# Side-chain swaps in a minibinder against a flavin reductase-like protein

A surface made largely of loops, with aromatic rings set among charged and polar groups, poses a mixed chemical problem: a binder has to cover the nonpolar patches without leaving buried polar atoms unpaired. The target here, a flavin reductase-like domain-containing protein from the Terrabacteria group, presented such a surface to a 91-residue minibinder.

Target sequence: MMPSTINLKEAWSQVPTGVGVLCTTEAEGRIHGITVNSYISISVDHPMIGVSISINSNSHDLIKKNREFGFSILSKDQKNVANYFSSDKEFSLPKNIQFDDLGGNAYGIQNATVQFACSLRDDFFLTDHTLFVATIKNVRFNRIQPLIWHRSGFSELTTRR

Starting binder sequence: NLRAEIESKMDLVRSYIESEDYKNAVKTFLELLSIYDELKAAGSTDPEEIKLTKELRRFLNKAAAYFALNGVTNEDFDFANYTFDDFDPNQ

Predicted structure:
């Protein structure tokens, strides 16, 4: 038997991930975001990131149109930011979400552990998702512990230096 | 019907948030939360009720996150620590 949706979801849930928010700019400069954990470092020396985005997301078309976006890896205290951006917009942007201007019309979530300014290089249509490959034009980071997703829940790293 | 009631209350929450009437937004949110708790307890196997329950849970998660991120508080519900059972960063 090939993997079922239930078995595959359970299998992937065993692998802890960070939590990212991809930010795009709408008309009139409004910032739109979508929460994903489907990102990967492709290369450091030719600095590239890959991010998988559902074709049904409003962000999908904005990435292709703008060819520029911000990608933020959230810190441990930002689970509410992750939840807010986990679906398409329902409400005005909450006032406690602040952004950093990363240049190139890319915005990062303030206080995220890592913020990337990304310029779209390639996109690969894969049935219900597009894999976007982007050059990293700028990066900012801090040492705040990242937000972790594991076994269908938010978690924390237990790290010692 | 139940779907129409839920969707009407969701629209009210959206409208109250847009006008920054957080007192009424939270009141309507708590009404929706009560409906969600009843749906969850009923444990229906009807595909349409399952779909409606998931839609309601997703809305409640987003509204709770919105309230927490705007500093909205309530004695009866902790928006900042609401459990996000339906969060799925792969979707």
């Amino acid at each position: 038997m090939m993997p079922s949706t239930i078995n595959l979801k359970e299998a992937w849930s065993q692998v802890p991930t960070g939590v990212g928010v991809l930010c795009t700019t709408e008309a009139e400069g409004r910032i739109h975001g979508i929460t994903v954990n489907s990102y990967i470092s492709i290369s450091v020396d030719h600095p590239m990131i890959g991010v998988s985005i559902s074709i049904n997301s409003n962000s999908h078309d904005l990435i292709k149109k703008n060819r520029e976006f911000g990608f933020s890896i959230l810190s441990k205290d930002q689970k509410n930011v992750a939840n807010y951006f986990s679906s398409d917009k329902e409400f005005s942007l909450p006032k406690n979400i602040q952004f950093d201007d990363l240049g190139g019309n890319a915005y990062g979530i303030q206080n995220a552990t890592v913020q990337f300014a990304c310029s779209l290089r390639d996109d690969f249509f894969l049935t219900d998702h597009t894999l976007f490959v982007a050059t990293i034009k700028n990066v900012r980071f801090n040492r705040i512990q990242p937000l972790i997703w594991h076994r269908s829940g938010f978690s924390e790293l237990t790290t010692r230096r | 019907n139940l779907r129409a009631e839920i969707e009407s209350k969701m629209d009210l929450v959206r409208s109250y948030i847009e006008s920054e009437d957080y007192k009424n937004a939270v009141k309507t949110f708590l009404e929706l939360l009560s409906i969600y708790d009843e749906l969850k307890a009923a444990g229906s196997t009807d595909p349409e009720e399952i779909k409606l329950t998931k839609e309601l849970r997703r809305f409640l998660n987003k509204a709770a996150a919105y309230f927490a991120l705007n500093g909205v508080t309530n004695e009866d519900f902790d928006f900042a620590n609401y459990t996000f059972d339906d969060f799925d960063p792969n979707q």

All structures and binding effects were computed rather than measured, and experiments might show otherwise. Each trial was made on the best design so far, called the current lead, and compared with it.

## Trial 1: A65F and F87H

For this binder, A65F with F87H was predicted to hinder binding. In binder helix 3, Ala65 had rested against target Asn80, Asn83 and Tyr84, whereas phenylalanine touched only Asn83. At binder loop position 87, histidine hydrogen-bonded to target Asn83 but left the patch around Trp149 and Phe154. Either loss could have been responsible, and neither swap was kept.

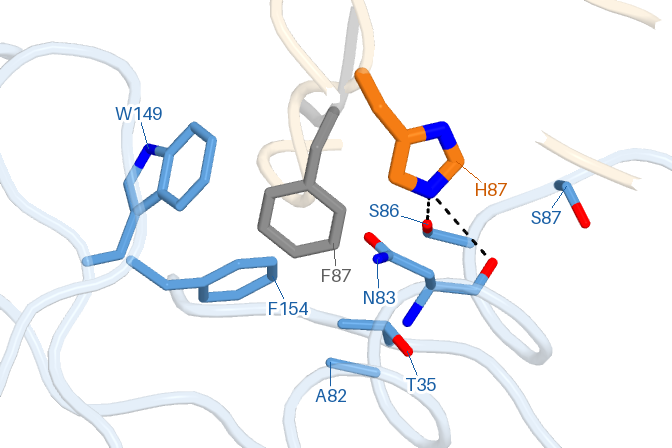
F87H, with the old side chain in gray, the new one in orange and target residues, including Asn83, Trp149 and Phe154, in blue. Dashes in these pictures mark polar contacts in a single prediction; the discussion ignores those that don't recur across predictions.

## Trial 2: F59W and A80L

What F59W and A80L produced was essentially unaltered predicted binding. Tryptophan in binder helix 3 preserved the contact with target Phe91 and also reached Lys89. Binder loop residue 80 only grazed target Lys79 and Asn80, before and after. The added bulk brought no evident benefit, and the current lead stood.

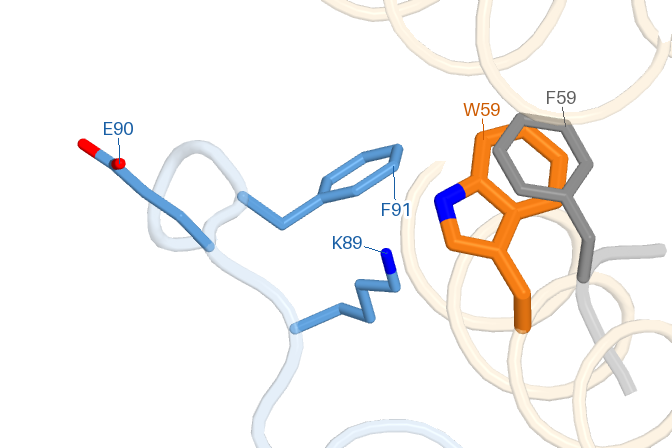
F59W beside target Lys89, Glu90 and Phe91.

## Trial 3: P89W

P89W rendered the binder more potent in its predicted binding. Proline in this binder loop had touched target Val36, Asn37 and Trp149; tryptophan extended that coverage to Thr35, Ala82, Asn83, Ser86 and Phe154. The broad indole probably buried this partly aromatic patch more fully. Elsewhere, binder Asn61 gained hydrogen bonds to target Asn83 and Ser86, while bonds to the backbone of target Lys95 and Asn96 were lost. The swap was carried forward.

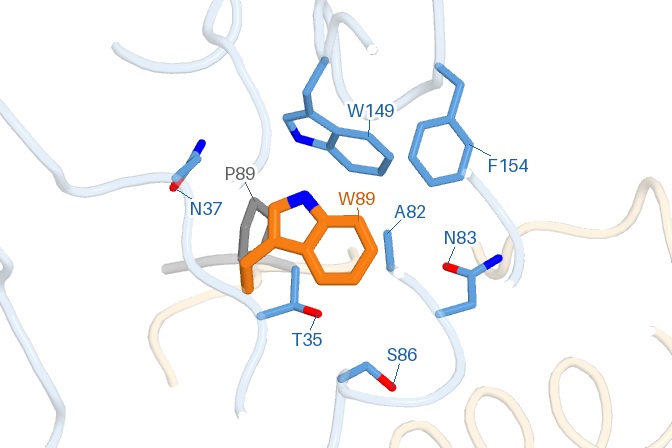
P89W among target residues including Thr35, Asn37, Trp149 and Phe154.

## Trial 4: I17A and N61R

For this binder, I17A with N61R was predicted to help binding. Alanine in binder helix 1 still touched target Phe91, while arginine in helix 3 lay against target Asn83 without the hydrogen bonds that Asn61 had made. These local changes did not explain the gain. It may have arisen at target Lys95, which acquired a salt bridge from binder Glu20 and a hydrogen bond to its backbone from binder Asn70. Both swaps were kept, their separate contributions unknown.

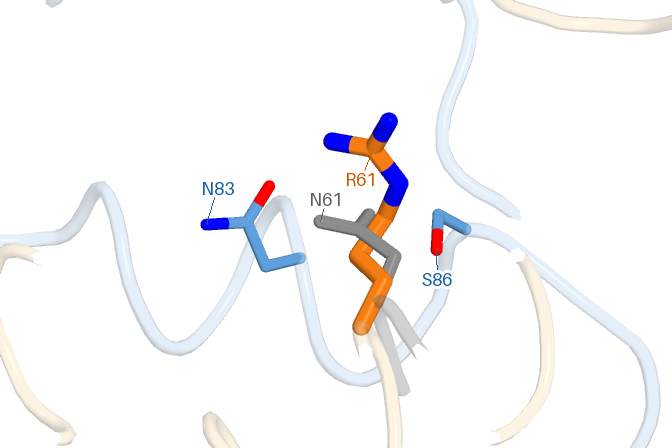
N61R with target Asn83 and Ser86.

## Trial 5: F87M

What F87M produced in the model was much the same binding. Binder Phe87 had lain against target Ser86 and Trp149, and methionine retained only Trp149. Binder Glu18 also lost its hydrogen bond to target Ser92. The ring appeared dispensable in this design, but the swap was not adopted.

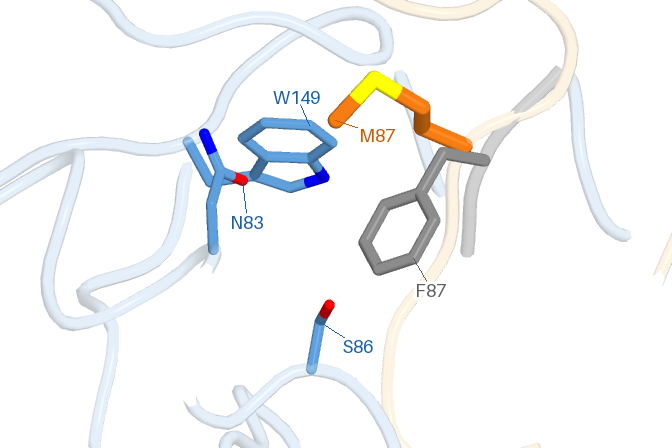
F87M near target Asn83, Ser86 and Trp149.

## Trial 6: E18R and A80D

E18R with A80D rendered the binder neither more nor less potent in predicted binding. In binder helix 1, arginine gave up the hydrogen bond from Glu18 to target Ser92. Binder Asp80 bonded to target Asn80 and, through its own backbone, to Lys79, both of which alanine had hardly reached. The changes may have cancelled, or each may have mattered little. Neither was retained.

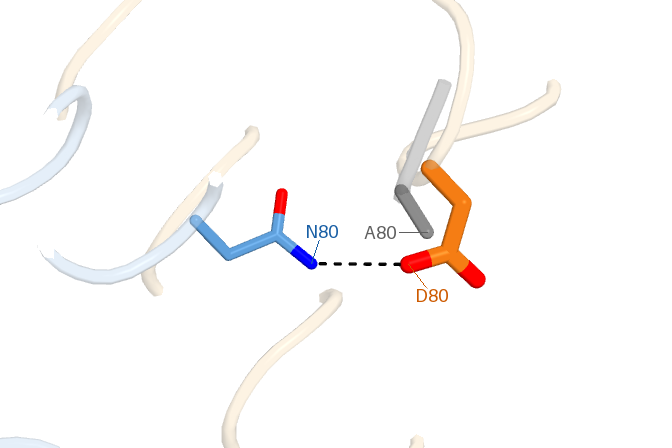
A80D next to target Asn80.

## Trial 7: A65Q

For this binder, A65Q was predicted to hinder binding severely. Binder Ala65 had sat against Asn80, Asn83 and Tyr84 of a target helix. With glutamine the complex could not be modelled reliably, so its contacts were unknown. One plausible reading was that the two helices left no room for a longer side chain. Alanine stayed.

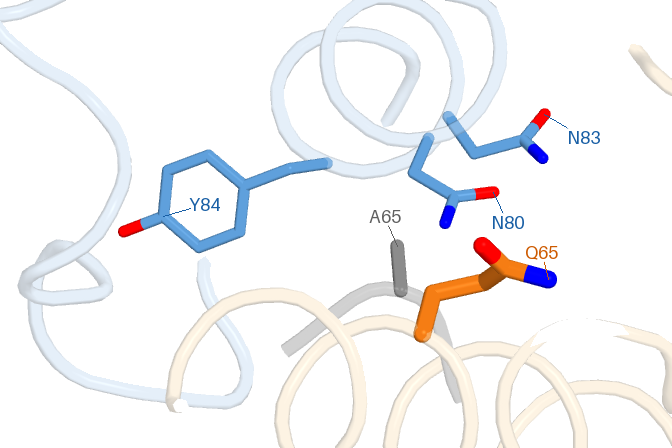
A65Q with target Asn80, Asn83 and Tyr84.

## Trial 8: F87L

What F87L produced was no clear change in computed affinity. Leucine merely brushed target Trp149 and no longer met Ser86, which binder Arg61 now touched. As with methionine, reduced packing at binder position 87 seemed to cost little. The current lead was unchanged.

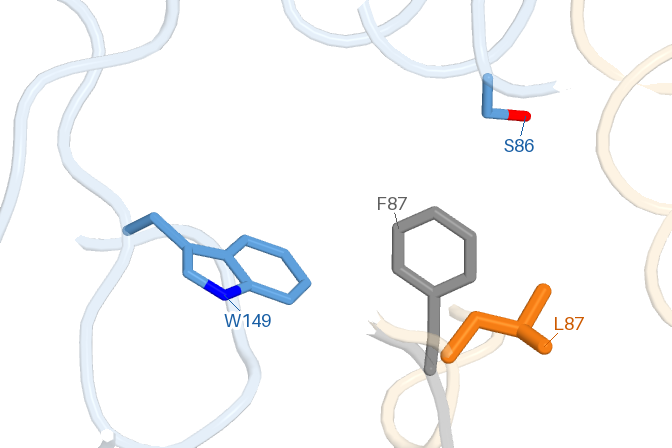
F87L beside target Ser86 and Trp149.

## Trial 9: G71D

G71D rendered the binder more potent at binding the target, as modelled. Gly71, in the binder loop after helix 3, had made no persistent contact. Aspartate formed a salt bridge with target Lys95 and a hydrogen bond with Asn96, suggesting that a carboxylate suited this polar edge. Binder Glu20 lost its own bridge to that lysine, while binder Asp88 gained one to target Lys9. The swap joined the current lead.

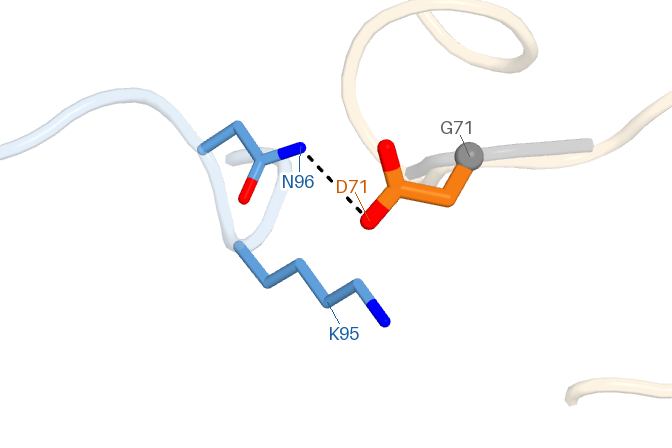
G71D with target Lys95 and Asn96.

## Trial 10: R58K

For this binder, R58K was predicted to be binding-neutral. Arginine and lysine at this helix 3 position both only skimmed target Ser87. Exchanging one positive side chain for another at the periphery presumably changed little, and arginine was retained.

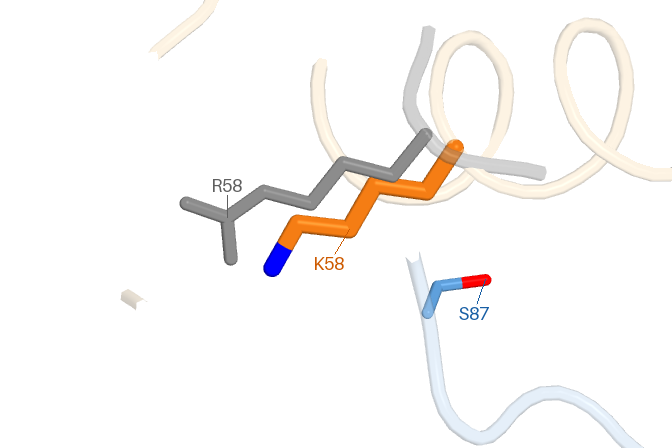
R58K near target Ser87.

## Trial 11: V13I

What V13I produced, where the target was concerned, was unaltered predicted binding. Valine and isoleucine in binder helix 1 each leaned on target Phe91. The extra carbon was accommodated but found no new partner, and the swap was set aside.

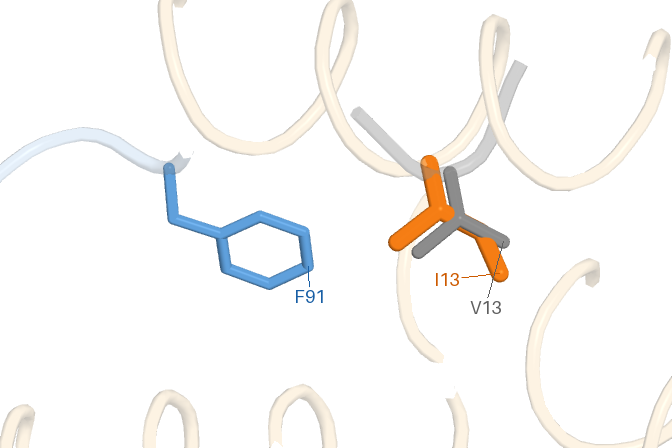
V13I beside target Phe91.

## Trial 12: K62V

K62V left the binder about equally potent in modelled binding. Lys62 in binder helix 3 had hydrogen-bonded to the backbone of target Tyr84, Ser87 and Lys89. Valine lost those bonds but packed against target Tyr84, Glu90 and Phe91, and binder Tyr66 gained a bond to target Ser92. These contacts may have compensated, or the lysine's bonds may have barely repaid the cost of shedding water. Lysine remained in the current lead.

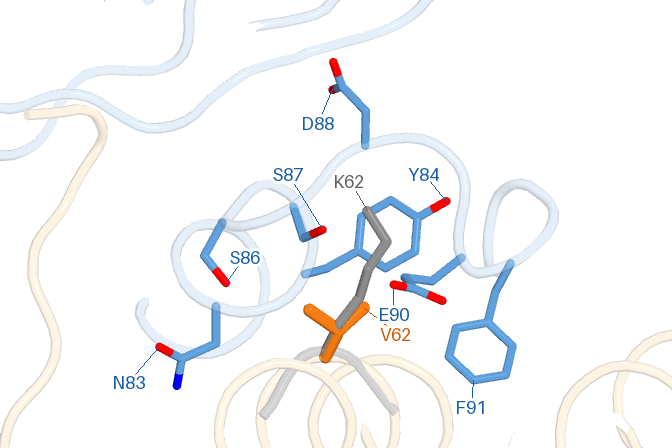
K62V among target residues including Tyr84, Ser87, Glu90 and Phe91.

## Trial 13: A65L

For this binder, A65L was predicted to hinder binding greatly. Leucine touched target Asn80, Asn83 and Tyr84 just as alanine had, but surrounding contacts shifted: binder Leu69 lost target Val81, and binder Lys62 no longer rested on target Lys89. Because polar glutamine and nonpolar leucine both fared badly, size was a likelier cause than polarity. The swap was discarded.

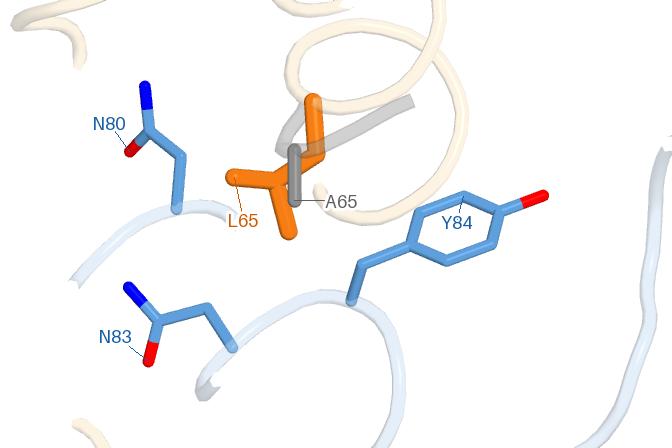
A65L with target Asn80, Asn83 and Tyr84.

## Trial 14: D71I

What D71I produced was far weaker predicted binding. Isoleucine touched target Asn96 but could reproduce neither the hydrogen bond to it nor the salt bridge to Lys95. Losing these probably contributed, and a branched nonpolar residue may also have fitted poorly in a binder loop that had accepted glycine and aspartate. Aspartate was kept.

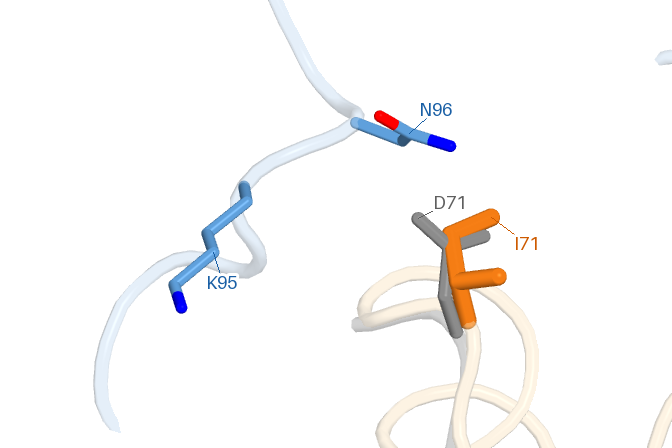
D71I next to target Lys95 and Asn96.

## Trial 15: A65R and N90L

A65R with N90L rendered the binder much less potent in predicted binding. Arginine hydrogen-bonded to target Asn80 but lost contact with Tyr84. In the binder's terminal loop, Asn90 had bonded to target Ser38, to the backbone of Ser52 and Ser54 and, through its own backbone, to His129. Leucine abandoned that network and only grazed target Asn37 and Trp149. The damage could not be assigned to either swap alone, and both were dropped.

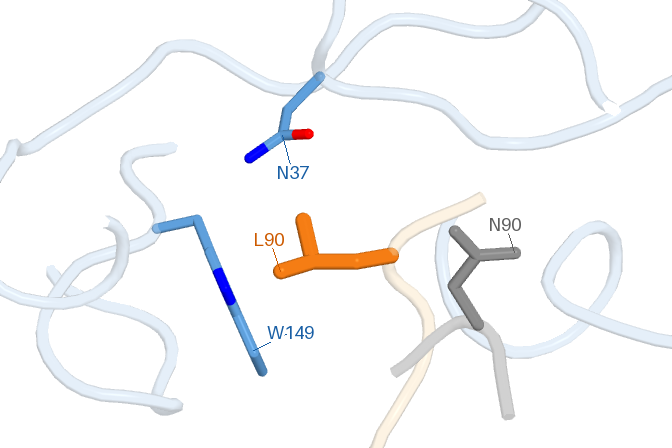
N90L, with the old binder laid onto the new pose, near target Asn37 and Trp149.

## Trial 16: A65T

For this binder, A65T was predicted to hinder binding, though less than glutamine or leucine had. Threonine kept alanine's partners, target Asn80, Asn83 and Tyr84. However, binder Arg61 parted from target Asn83, and binder Lys62 lost its bond to the backbone of target Tyr84. Even a modest enlargement apparently disturbed the seating of helix 3, and the swap was rejected.

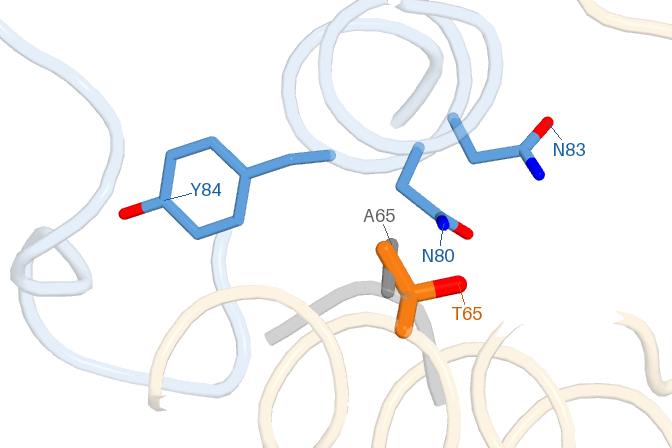
A65T beside target Asn80, Asn83 and Tyr84.

## Trial 17: K62F

What K62F produced was weaker computed binding. Phenylalanine lost the lysine's hydrogen bonds and lay against target Tyr84, Glu90 and Phe91. Valine had done the same without penalty, so those bonds alone did not explain the result. The larger ring may have shifted the binder, whose Val13 lost contact with target Phe91 and whose Asn90 lost bonds to target Ser38 and Ser52. Lysine stayed.

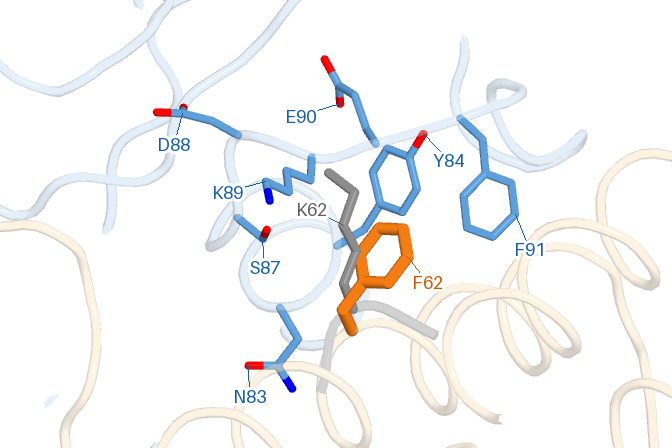
K62F among target residues including Tyr84, Lys89, Glu90 and Phe91.

## Trial 18: F87H

F87H rendered the binder neither more nor less potent, as modelled. Histidine exchanged the packing against target Ser86 and Trp149 for glancing contact with Lys9, Trp149 and Ser152, and was not adopted. This hinted that A65F had caused the loss in trial 1, although that earlier binder lacked Trp89 and may have relied more on Phe87.

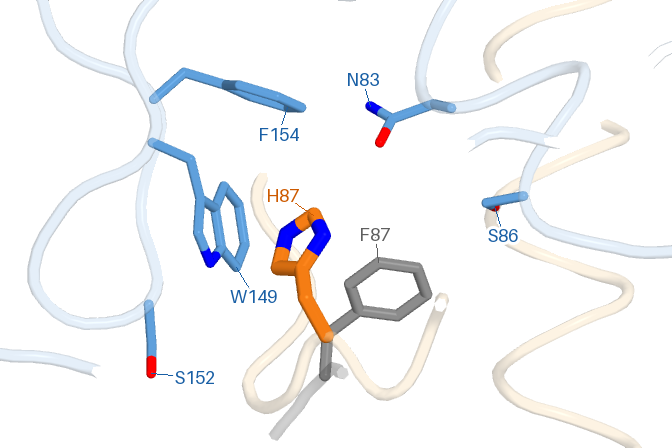
F87H near target residues including Ser86, Trp149 and Ser152.

## The final design: I17A, N61R, G71D and P89W

The best design was the one established in trial 9. Its predicted binding was far better than that of the starting binder, and its interface was modelled with confidence.

Final binder sequence: NLRAEIESKMDLVRSYAESEDYKNAVKTFLELLSIYDELKAAGSTDPEEIKLTKELRRFLRKAAAYFALNDVTNEDFDFANYTFDDFDWNQ

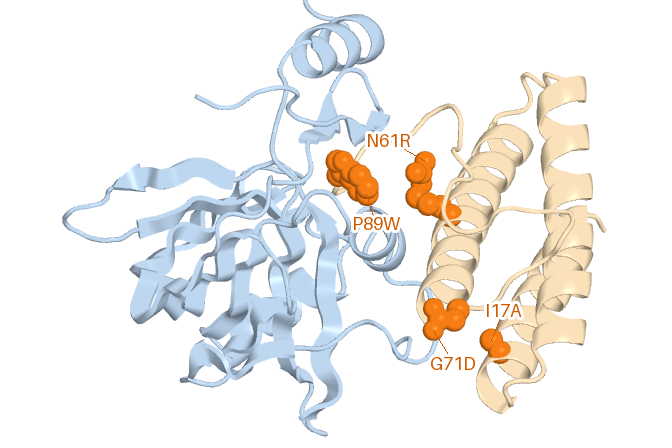
The whole final complex, with the target in pale blue, the binder in pale orange and the side chains that differ from the start as orange spheres.

## What the predictions favored

The modelled interface centered on target Phe91 and Tyr84. Binder Val13, Arg14, Ala17, Phe59, Lys62, Ala63 and Tyr66 surrounded the former, while binder Lys62, Ala65, Tyr66 and Leu69 covered the latter. Beyond this core, the predictions favored a large aromatic side chain at binder position 89, against target Trp149 and Phe154, and a carboxylate at position 71, beside target Lys95 and Asn96. Binder Ala17 and Arg61 were favored as a pair. The hydrogen bonds of binder Asn90 argued for keeping it polar, although it was never changed alone.

Binder position 65 appeared to need a very small side chain, since every design that replaced its alanine had weaker predicted binding. The predictions also argued against an aromatic ring at position 62 and a branched hydrophobic residue at 71. Swaps at 13, 18, 58, 59 and 80 were tolerated without gain, as were valine at 62 and, once Trp89 was present, each replacement tried at 87.